# Fitting a helical minibinder to a strand-and-loop surface of a streptococcal glyoxalase

A protein surface that mixes hydrophobic side chains with amides, hydroxyls and charged groups poses a chemical problem: a binder has to cover the nonpolar parts without depriving the polar ones of hydrogen-bonding partners. The site examined here, formed by strands and loops of a glyoxalase from Streptococcus, is such a surface. All structures and effects on binding come from computational prediction, and none is measured.

Target sequence: MMNNEFKIMLYVKDVDAEKAFWQQLGFIIENEQEVLGYPTFDMRVSEQSNCSFTVYSLSFIERYSPSIATNQPNLLFTSSDIETIYQKVKKITNQVSDLNPLPFKNFNFQSPSGHFYTIRES

Starting binder sequence: GEKISKAEYDKKKKEFEKVLAEIVKLNRILENDGDKLSKEEIEKIRKRIRELVKELLKLYKLLADNNPLMAARGVVLFDYIHRILQ

The predicted pose of the binder on its target:
Amino acid sequence: MMNNEFKIMLYVKDVDAEKAFWQQLGFIIENEQEVLGYPTFDMRVSEQSNCSFTVYSLSFIERYSPSIATNQPNLLFTSSDIETIYQKVKKITNQVSDLNPLPFKNFNFQSPSGHFYTIRES
Amino acid sequence: GEKISKAEYDKKKKEFEKVLAEIVKLNRILENDGDKLSKEEIEKIRKRIRELVKELLKLYKLLADNNPLMAARGVVLFDYIHRILQ
């Protein structure tokens, strides 16, 4: 039986830019450190989340494990106040869709990494 | 993927939104009034939803090939389709 906790690994070119982006969206930043001189950090949606993200430098991954460097999960987040989070994202980046009304309110955006993320109303 | 003009994209985007709205409408009938419907009425609606989902996915593919933000919308669309087709 697997435990409830799990972790998602993200690989990004500019770790500091990525950290600032998610922190501005209200993610909790943890465990800022370096691995062999490459910056890294953890983040979580909230203190209660069973899911943690570890954000690695893409350069680190390309050097030590190039076969996984293009792996990126497709993630769907939810929010009970999607209009507020939508306006936050729009203030941070112009790489954001309209707020779609169907099938329920949702939008997509890119972080500084260029990876796409989706948020829907809960 | 197939490349199309902005005008063609906007036309297909409108078609996509209309098809999606019809799927949502039909699914809401099942959710809100399903207990008042016969098995035959329910299956007819489900069959229509399946047909519309096929059309939606054709439109999605075309739009997604021409707009990365539209492609990313697949995350919520495929999750929705998976839930309603059960």

The 86-residue binder meets the target mainly through helix 3. Binder Pro68, Leu69 and Ala72 gather around target Phe116, while binder Val75 and Asp79 lie against target Leu76. Binder Arg73, Val76 and Tyr80 face the target loop running from Asn100 to Phe104, which Leu20 and Val24 of binder helix 1 also reach. Each variant is made from the parent, meaning the best design so far, and compared with it.

## Helix 3 between the target strands and the Asn100–Phe104 loop

The predicted change in binding for Lys44Glu/Asp79Ser is negligible, and the parent is retained. Binder position 44, on helix 2, has no stable contact with the target in either form. On helix 3, the shorter Ser79 gives up the contact that aspartate makes with target Leu76. Nearby, binder Val75 loses target Thr118, and binder Val76 exchanges target Arg120 for Pro103.

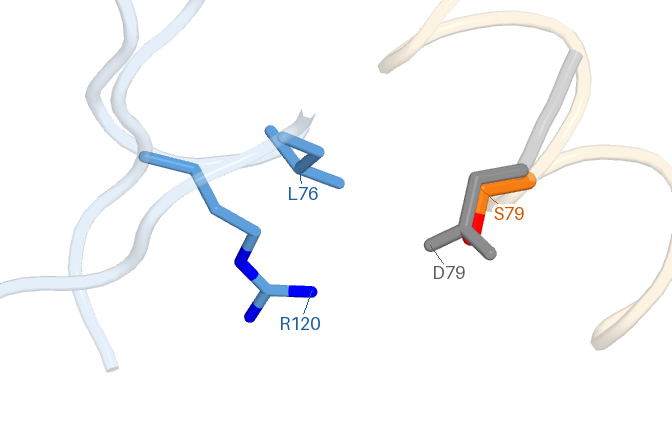
Binder Asp79Ser beside target Leu76 and Arg120, with the old side chain in gray, the new one in orange and target residues in blue. Each close-up shows one of several predicted models, with close polar atoms joined by dashes; the description keeps to bonds found in a majority of the models.

In silico, Val76Ile should leave affinity for the target about the same, so it is not carried forward here. Binder Val76 rests against target Phe104, Asn106 and Arg120. Isoleucine, one carbon larger, keeps these neighbors and also reaches target Leu76 and Pro103. Binder Val75 meanwhile loses target Leu76, which may offset the gain.

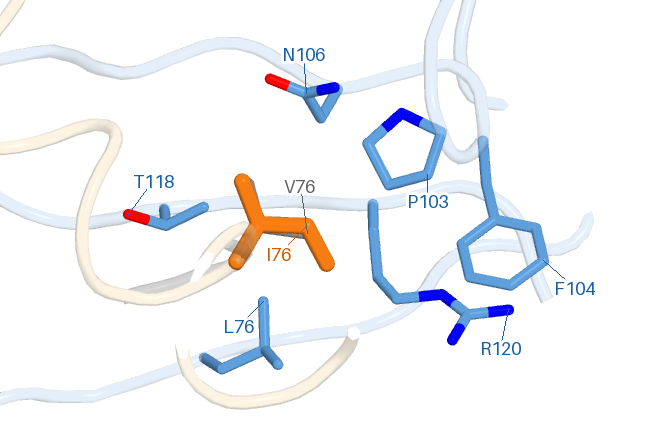
Binder Val76Ile among target Leu76, Pro103, Phe104, Asn106, Thr118 and Arg120.

The Arg73Trp/Arg83Tyr variant is predicted to lose a great deal of affinity and is discarded. In the parent, binder Arg73 lies along target Asn100 and hydrogen-bonds to the backbone of target Leu102, while binder Arg83 sits near the like charge of target Arg120. The variant cannot be placed reliably on the target, so its contacts are unknown. One possibility is that a rigid indole cannot reproduce the reach and hydrogen bonding of Arg73.

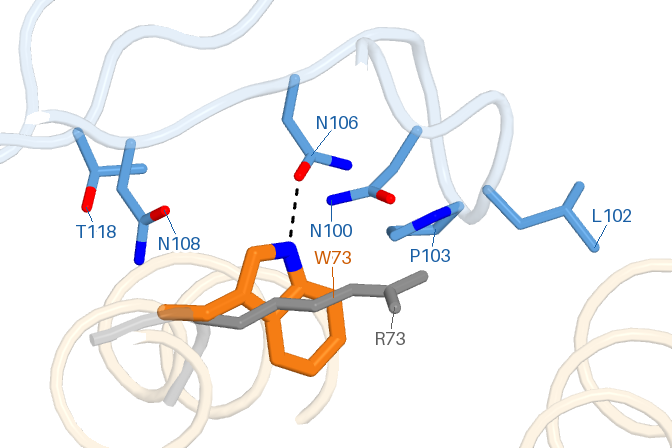
Binder Arg73Trp with target Asn100, Leu102, Pro103 and neighboring strand residues.

If Val75Leu/Asp79Glu were made, binding would be expected to stay much as it is, and the parent stands. Binder Leu75 keeps target Asn74 and Leu76 but trades target Thr118 for target Leu75. Binder Glu79, longer than aspartate, leaves target Leu76 and forms a salt bridge with target Arg120. Elsewhere, binder Leu69 gains target Phe109, binder Ala72 loses target Phe116, and binder Val76 shifts from target Arg120 to Pro103. The salt bridge may do little more than repay these losses and the cost of desolvating its charges.

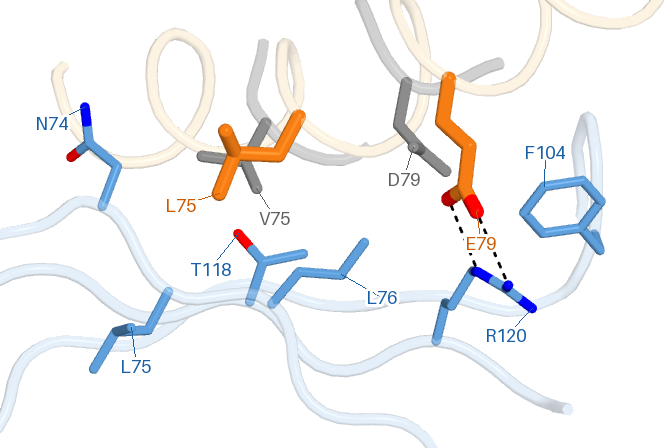
Binder Val75Leu/Asp79Glu with target Asn74, Leu75, Leu76, Phe104, Thr118 and Arg120.

For Arg83Val, the computed effect on binding is essentially none, and the mutation is not kept. Valine removes the positive charge near target Arg120 and makes no lasting target contact of its own. The apparent repulsion between the arginines therefore seems to cost little.

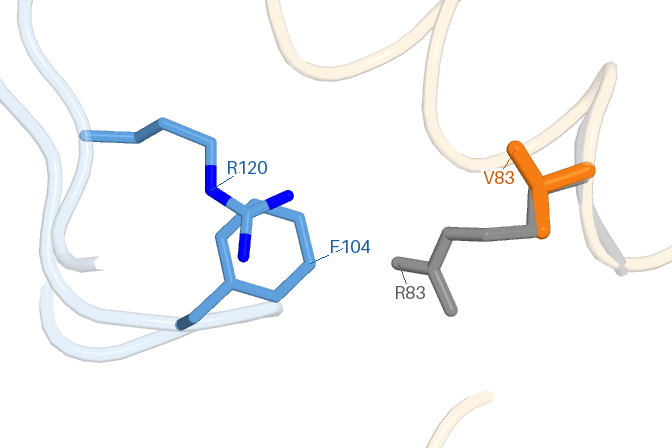
Binder Arg83Val near target Phe104 and Arg120.

According to the model, Ala21Leu/Arg73Lys should lower affinity, leaving the parent in place. Binder Ala21, on helix 1, only grazes target Leu102 in the parent, and no dependable arrangement emerges for the variant. Lysine preserves the charge at binder position 73 but lacks the flat guanidinium group, so charge alone may be insufficient. Crowding by the larger Leu21 is also possible.

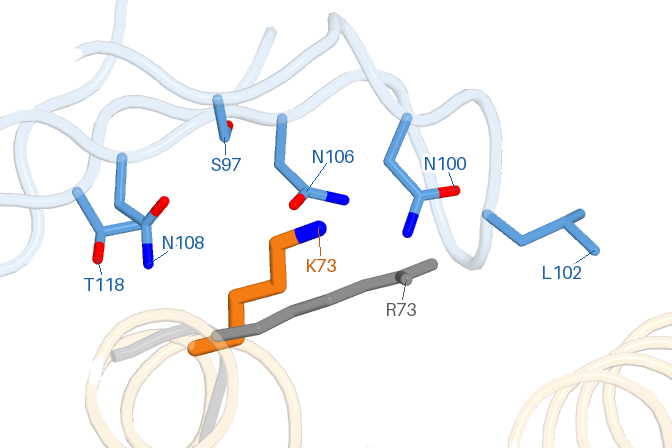
Binder Arg73Lys with target Ser97, Asn100, Leu102, Asn106, Asn108 and Thr118.

The Arg73Asn/Arg83Ile variant is expected to lose affinity and is set aside. Its position on the target is uncertain. Because the similar Arg83Val is neutral alone, suspicion falls on binder position 73, where asparagine can donate hydrogen bonds but is probably too short to reach the backbone of target Leu102.

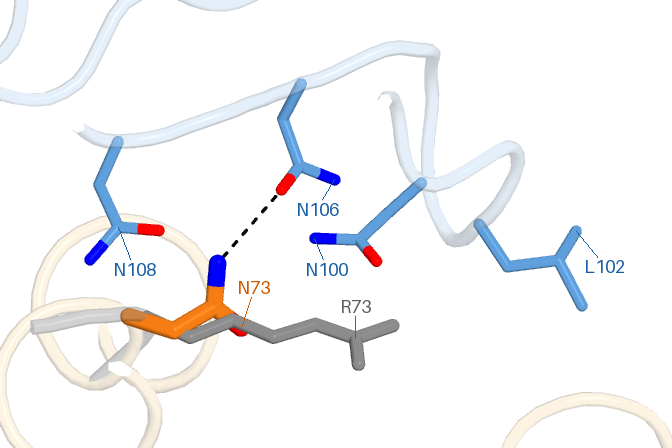
Binder Arg73Asn facing target Asn100, Leu102, Asn106 and Asn108.

If Leu20Tyr/Arg73Phe were made, predicted binding would be severely compromised, so neither mutation is adopted. In the parent, both binder residues engage target Leu102, Leu20 by packing and Arg73 by its hydrogen bond. The variant has no trustworthy bound structure. A phenyl ring cannot supply that hydrogen bond, and tyrosine may crowd the loop, but the two effects cannot be separated.

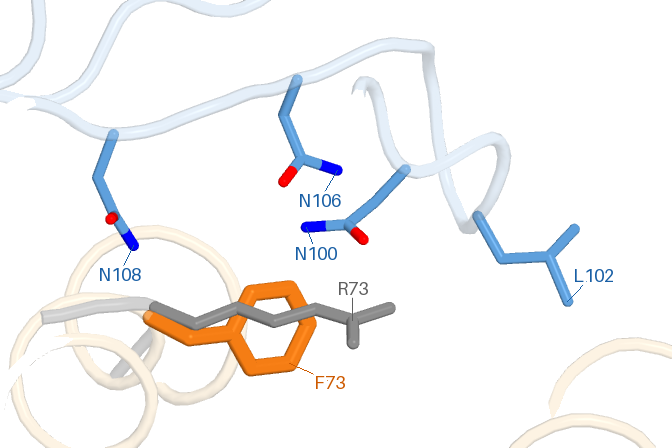
Binder Arg73Phe facing target Asn100, Leu102, Asn106 and Asn108.

## The flanks of the helix 3 contact surface

The modelled change in binding for Pro68Ala is negligible, and proline stays. At the start of binder helix 3, either residue touches target Phe116, which suggests that this contact does not require the proline ring.

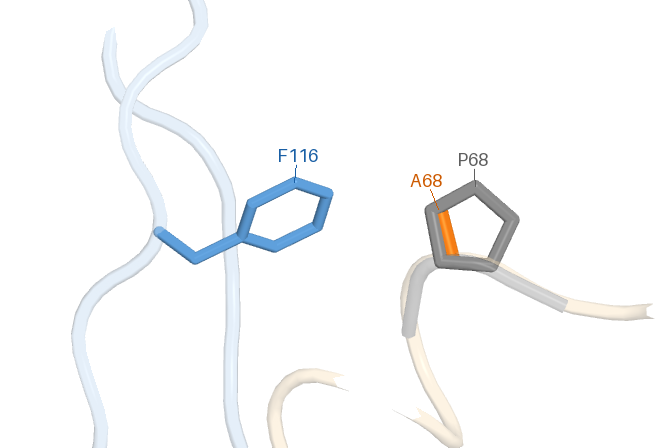
Binder Pro68Ala beside target Phe116.

In silico, Leu77Ile/Tyr80Arg should lower affinity, and the parent is unchanged. In the parent, binder Leu77 just brushes target Pro103, whereas binder Tyr80 lies against both Pro103 and Phe104. The variant's contacts cannot be assigned with confidence. Replacing an aromatic ring with a charged group beside these nonpolar residues is a plausible cause, although the beta-branched Ile77 could also disturb the helix.

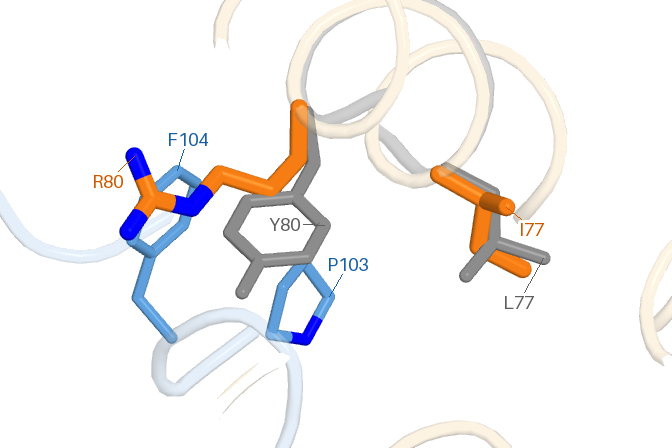
Binder Leu77Ile/Tyr80Arg beside target Pro103 and Phe104.

The Asp79Thr variant is predicted to keep roughly the affinity of the parent and does not replace it. Threonine retains only a marginal contact with target Leu76. Binder Val75 loses target Asn74 and Thr118, and binder Val76 again moves from target Arg120 to Pro103. Together with the serine and glutamate variants, this suggests that binder Asp79 contributes little.

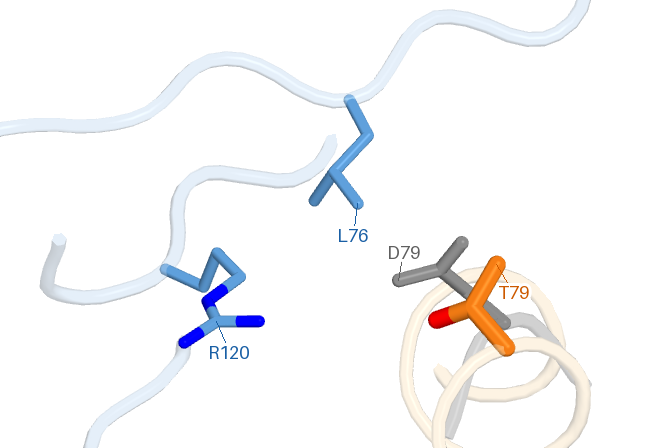
Binder Asp79Thr near target Leu76 and Arg120.

## The patch around target Phe116

If Leu69Phe/Ala72Tyr were made, binding would be expected to improve, and this variant becomes the parent. Binder Leu69 contacts target Val96 and Phe116. Phenylalanine keeps both, extends to target Gln95 and Ser97, and adds a backbone hydrogen bond with target Asn108. Binder Tyr72 stays against target Phe116 but gives up alanine's contact with target Asn108 and its backbone hydrogen bond with target Thr118. Broader aromatic coverage of the patch may outweigh those losses, though neither mutation can be credited alone.

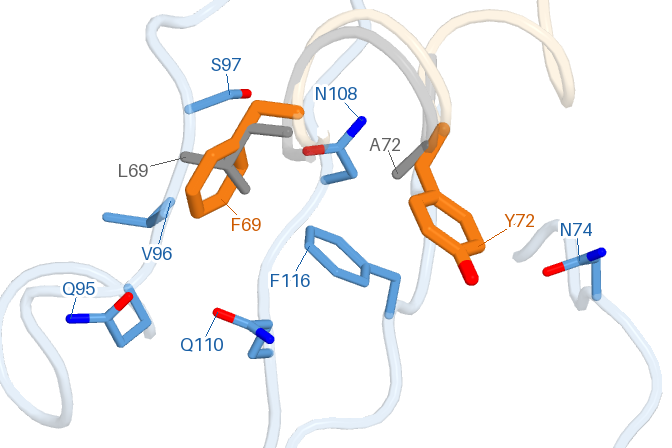
Binder Leu69Phe/Ala72Tyr with target Asn74, Gln95, Val96, Ser97, Asn108, Gln110 and Phe116.

## Helix 3 and its surroundings in the binder

The predicted change in binding for Phe78Asp is an increase, and the mutation joins the parent. Neither side chain at this helix 3 position makes a persistent target contact. Elsewhere, binder Val24 loses target Leu102 and binder Pro68 loses target Phe116, so the contacts do not explain the gain.

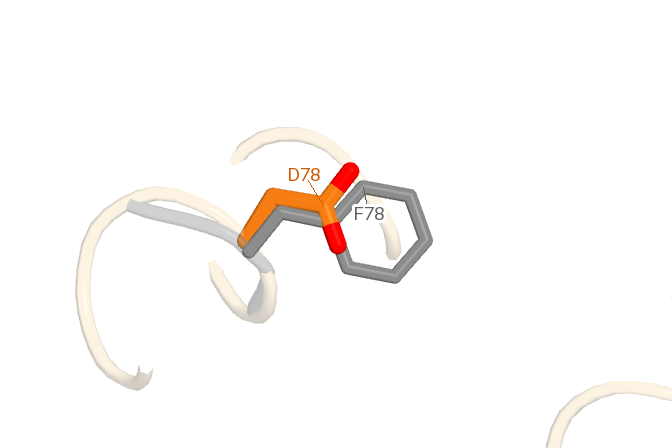
Binder Phe78Asp, with no target residue close enough to be drawn.

By computation, Tyr60His/Val76Ile should raise affinity, and both mutations are carried forward. Binder position 60, on helix 2, has no stable target contact before or after. In this parent, binder Val76 touches target Pro103, Phe104 and Asn106, and isoleucine adds target Thr118 and Arg120. Binder Val24 and Pro68 recover their lost contacts, while binder Val75 and Asp79 lose target Leu76 and binder Tyr80 loses target Phe104. Since Val76Ile is neutral in the starting design, the gain may reflect its altered surroundings, an indirect effect of His60, or both.

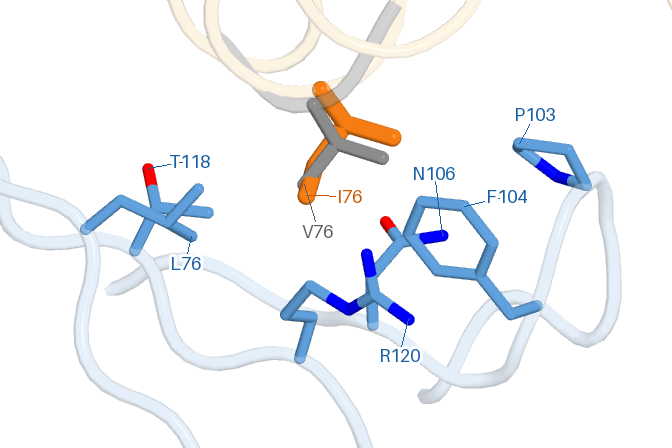
Binder Val76Ile among target Leu76, Pro103, Phe104, Asn106, Thr118 and Arg120.

The Asn67Asp/Asp79Pro variant is predicted to gain affinity and becomes the parent. Binder position 67, in the loop before helix 3, makes no steady contact with the target in either form, and Pro79 drops the faint contacts of aspartate with target Phe104 and Arg120. The added contacts lie elsewhere: binder Phe69 now rests against target Asn108, and binder Val75 regains target Leu76. Aspartate often caps the start of a helix and proline can bend one, so an adjustment of helix 3 is a possible explanation.

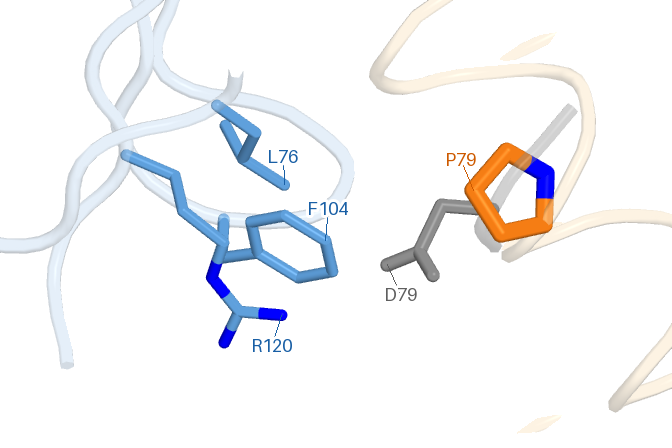
Binder Asp79Pro near target Leu76, Phe104 and Arg120.

If Phe69Trp/Arg83Gly were made, modelled binding would be compromised, so the parent is kept. Binder Trp69 preserves every contact of phenylalanine and adds target Phe109, while Gly83 loses only a glancing contact with target Phe104. These changes do not account for the decline. Glycine may destabilize helix 3, or the larger indole may fit with some strain.

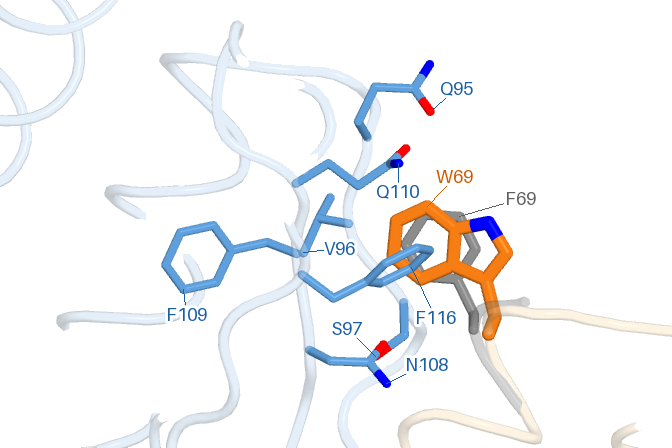
Binder Phe69Trp with target Gln95, Val96, Ser97, Asn108, Phe109, Gln110 and Phe116.

## The resulting interface

The best design carries Tyr60His/Asn67Asp/Leu69Phe/Ala72Tyr/Val76Ile/Phe78Asp/Asp79Pro. It is predicted to bind far better than the starting design, and its interface is modelled with confidence.

Final binder sequence: GEKISKAEYDKKKKEFEKVLAEIVKLNRILENDGDKLSKEEIEKIRKRIRELVKELLKLHKLLADNDPFMAYRGVILDPYIHRILQ

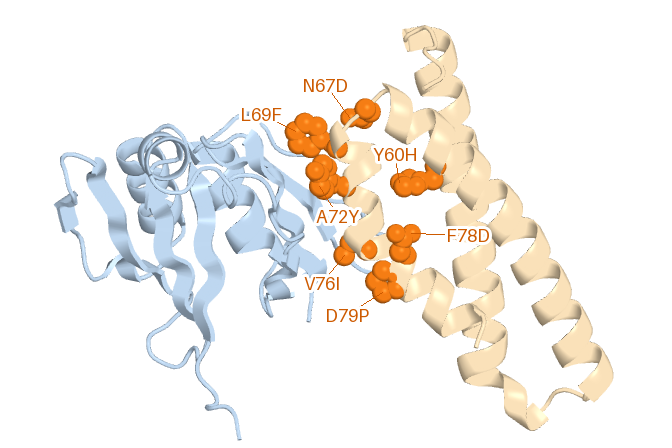
The final complex, with the target in pale blue, the binder in pale orange and side chains that differ from the start as orange spheres.

The predictions favor a largely hydrophobic face on helix 3. Aromatic residues at binder positions 69 and 72, tested as a pair, cover target Phe116, with Phe69 also spanning target Gln95 to Ser97, Asn108 and Gln110. Branched aliphatic residues suit binder positions 75 and 76, over target Leu76, Thr118 and the Phe104 region. Binder Leu20, Val24 and Tyr80 supply nonpolar surface for target Leu102 and Pro103, and proline or alanine serves at binder position 68.

The predictions also favor keeping binder Arg73 beside target Asn100. Every variant replacing it fares worse, especially with an aromatic residue, although each carries a second mutation and the hydrogen bond to target Leu102 is absent from the final model. Leu77Ile/Tyr80Arg and Phe69Trp/Arg83Gly are likewise combinations to avoid. Adding a salt bridge to target Arg120 or removing the like charge near it brings no predicted benefit in the variants that do so, whereas binder positions without direct contact, such as 78, can matter.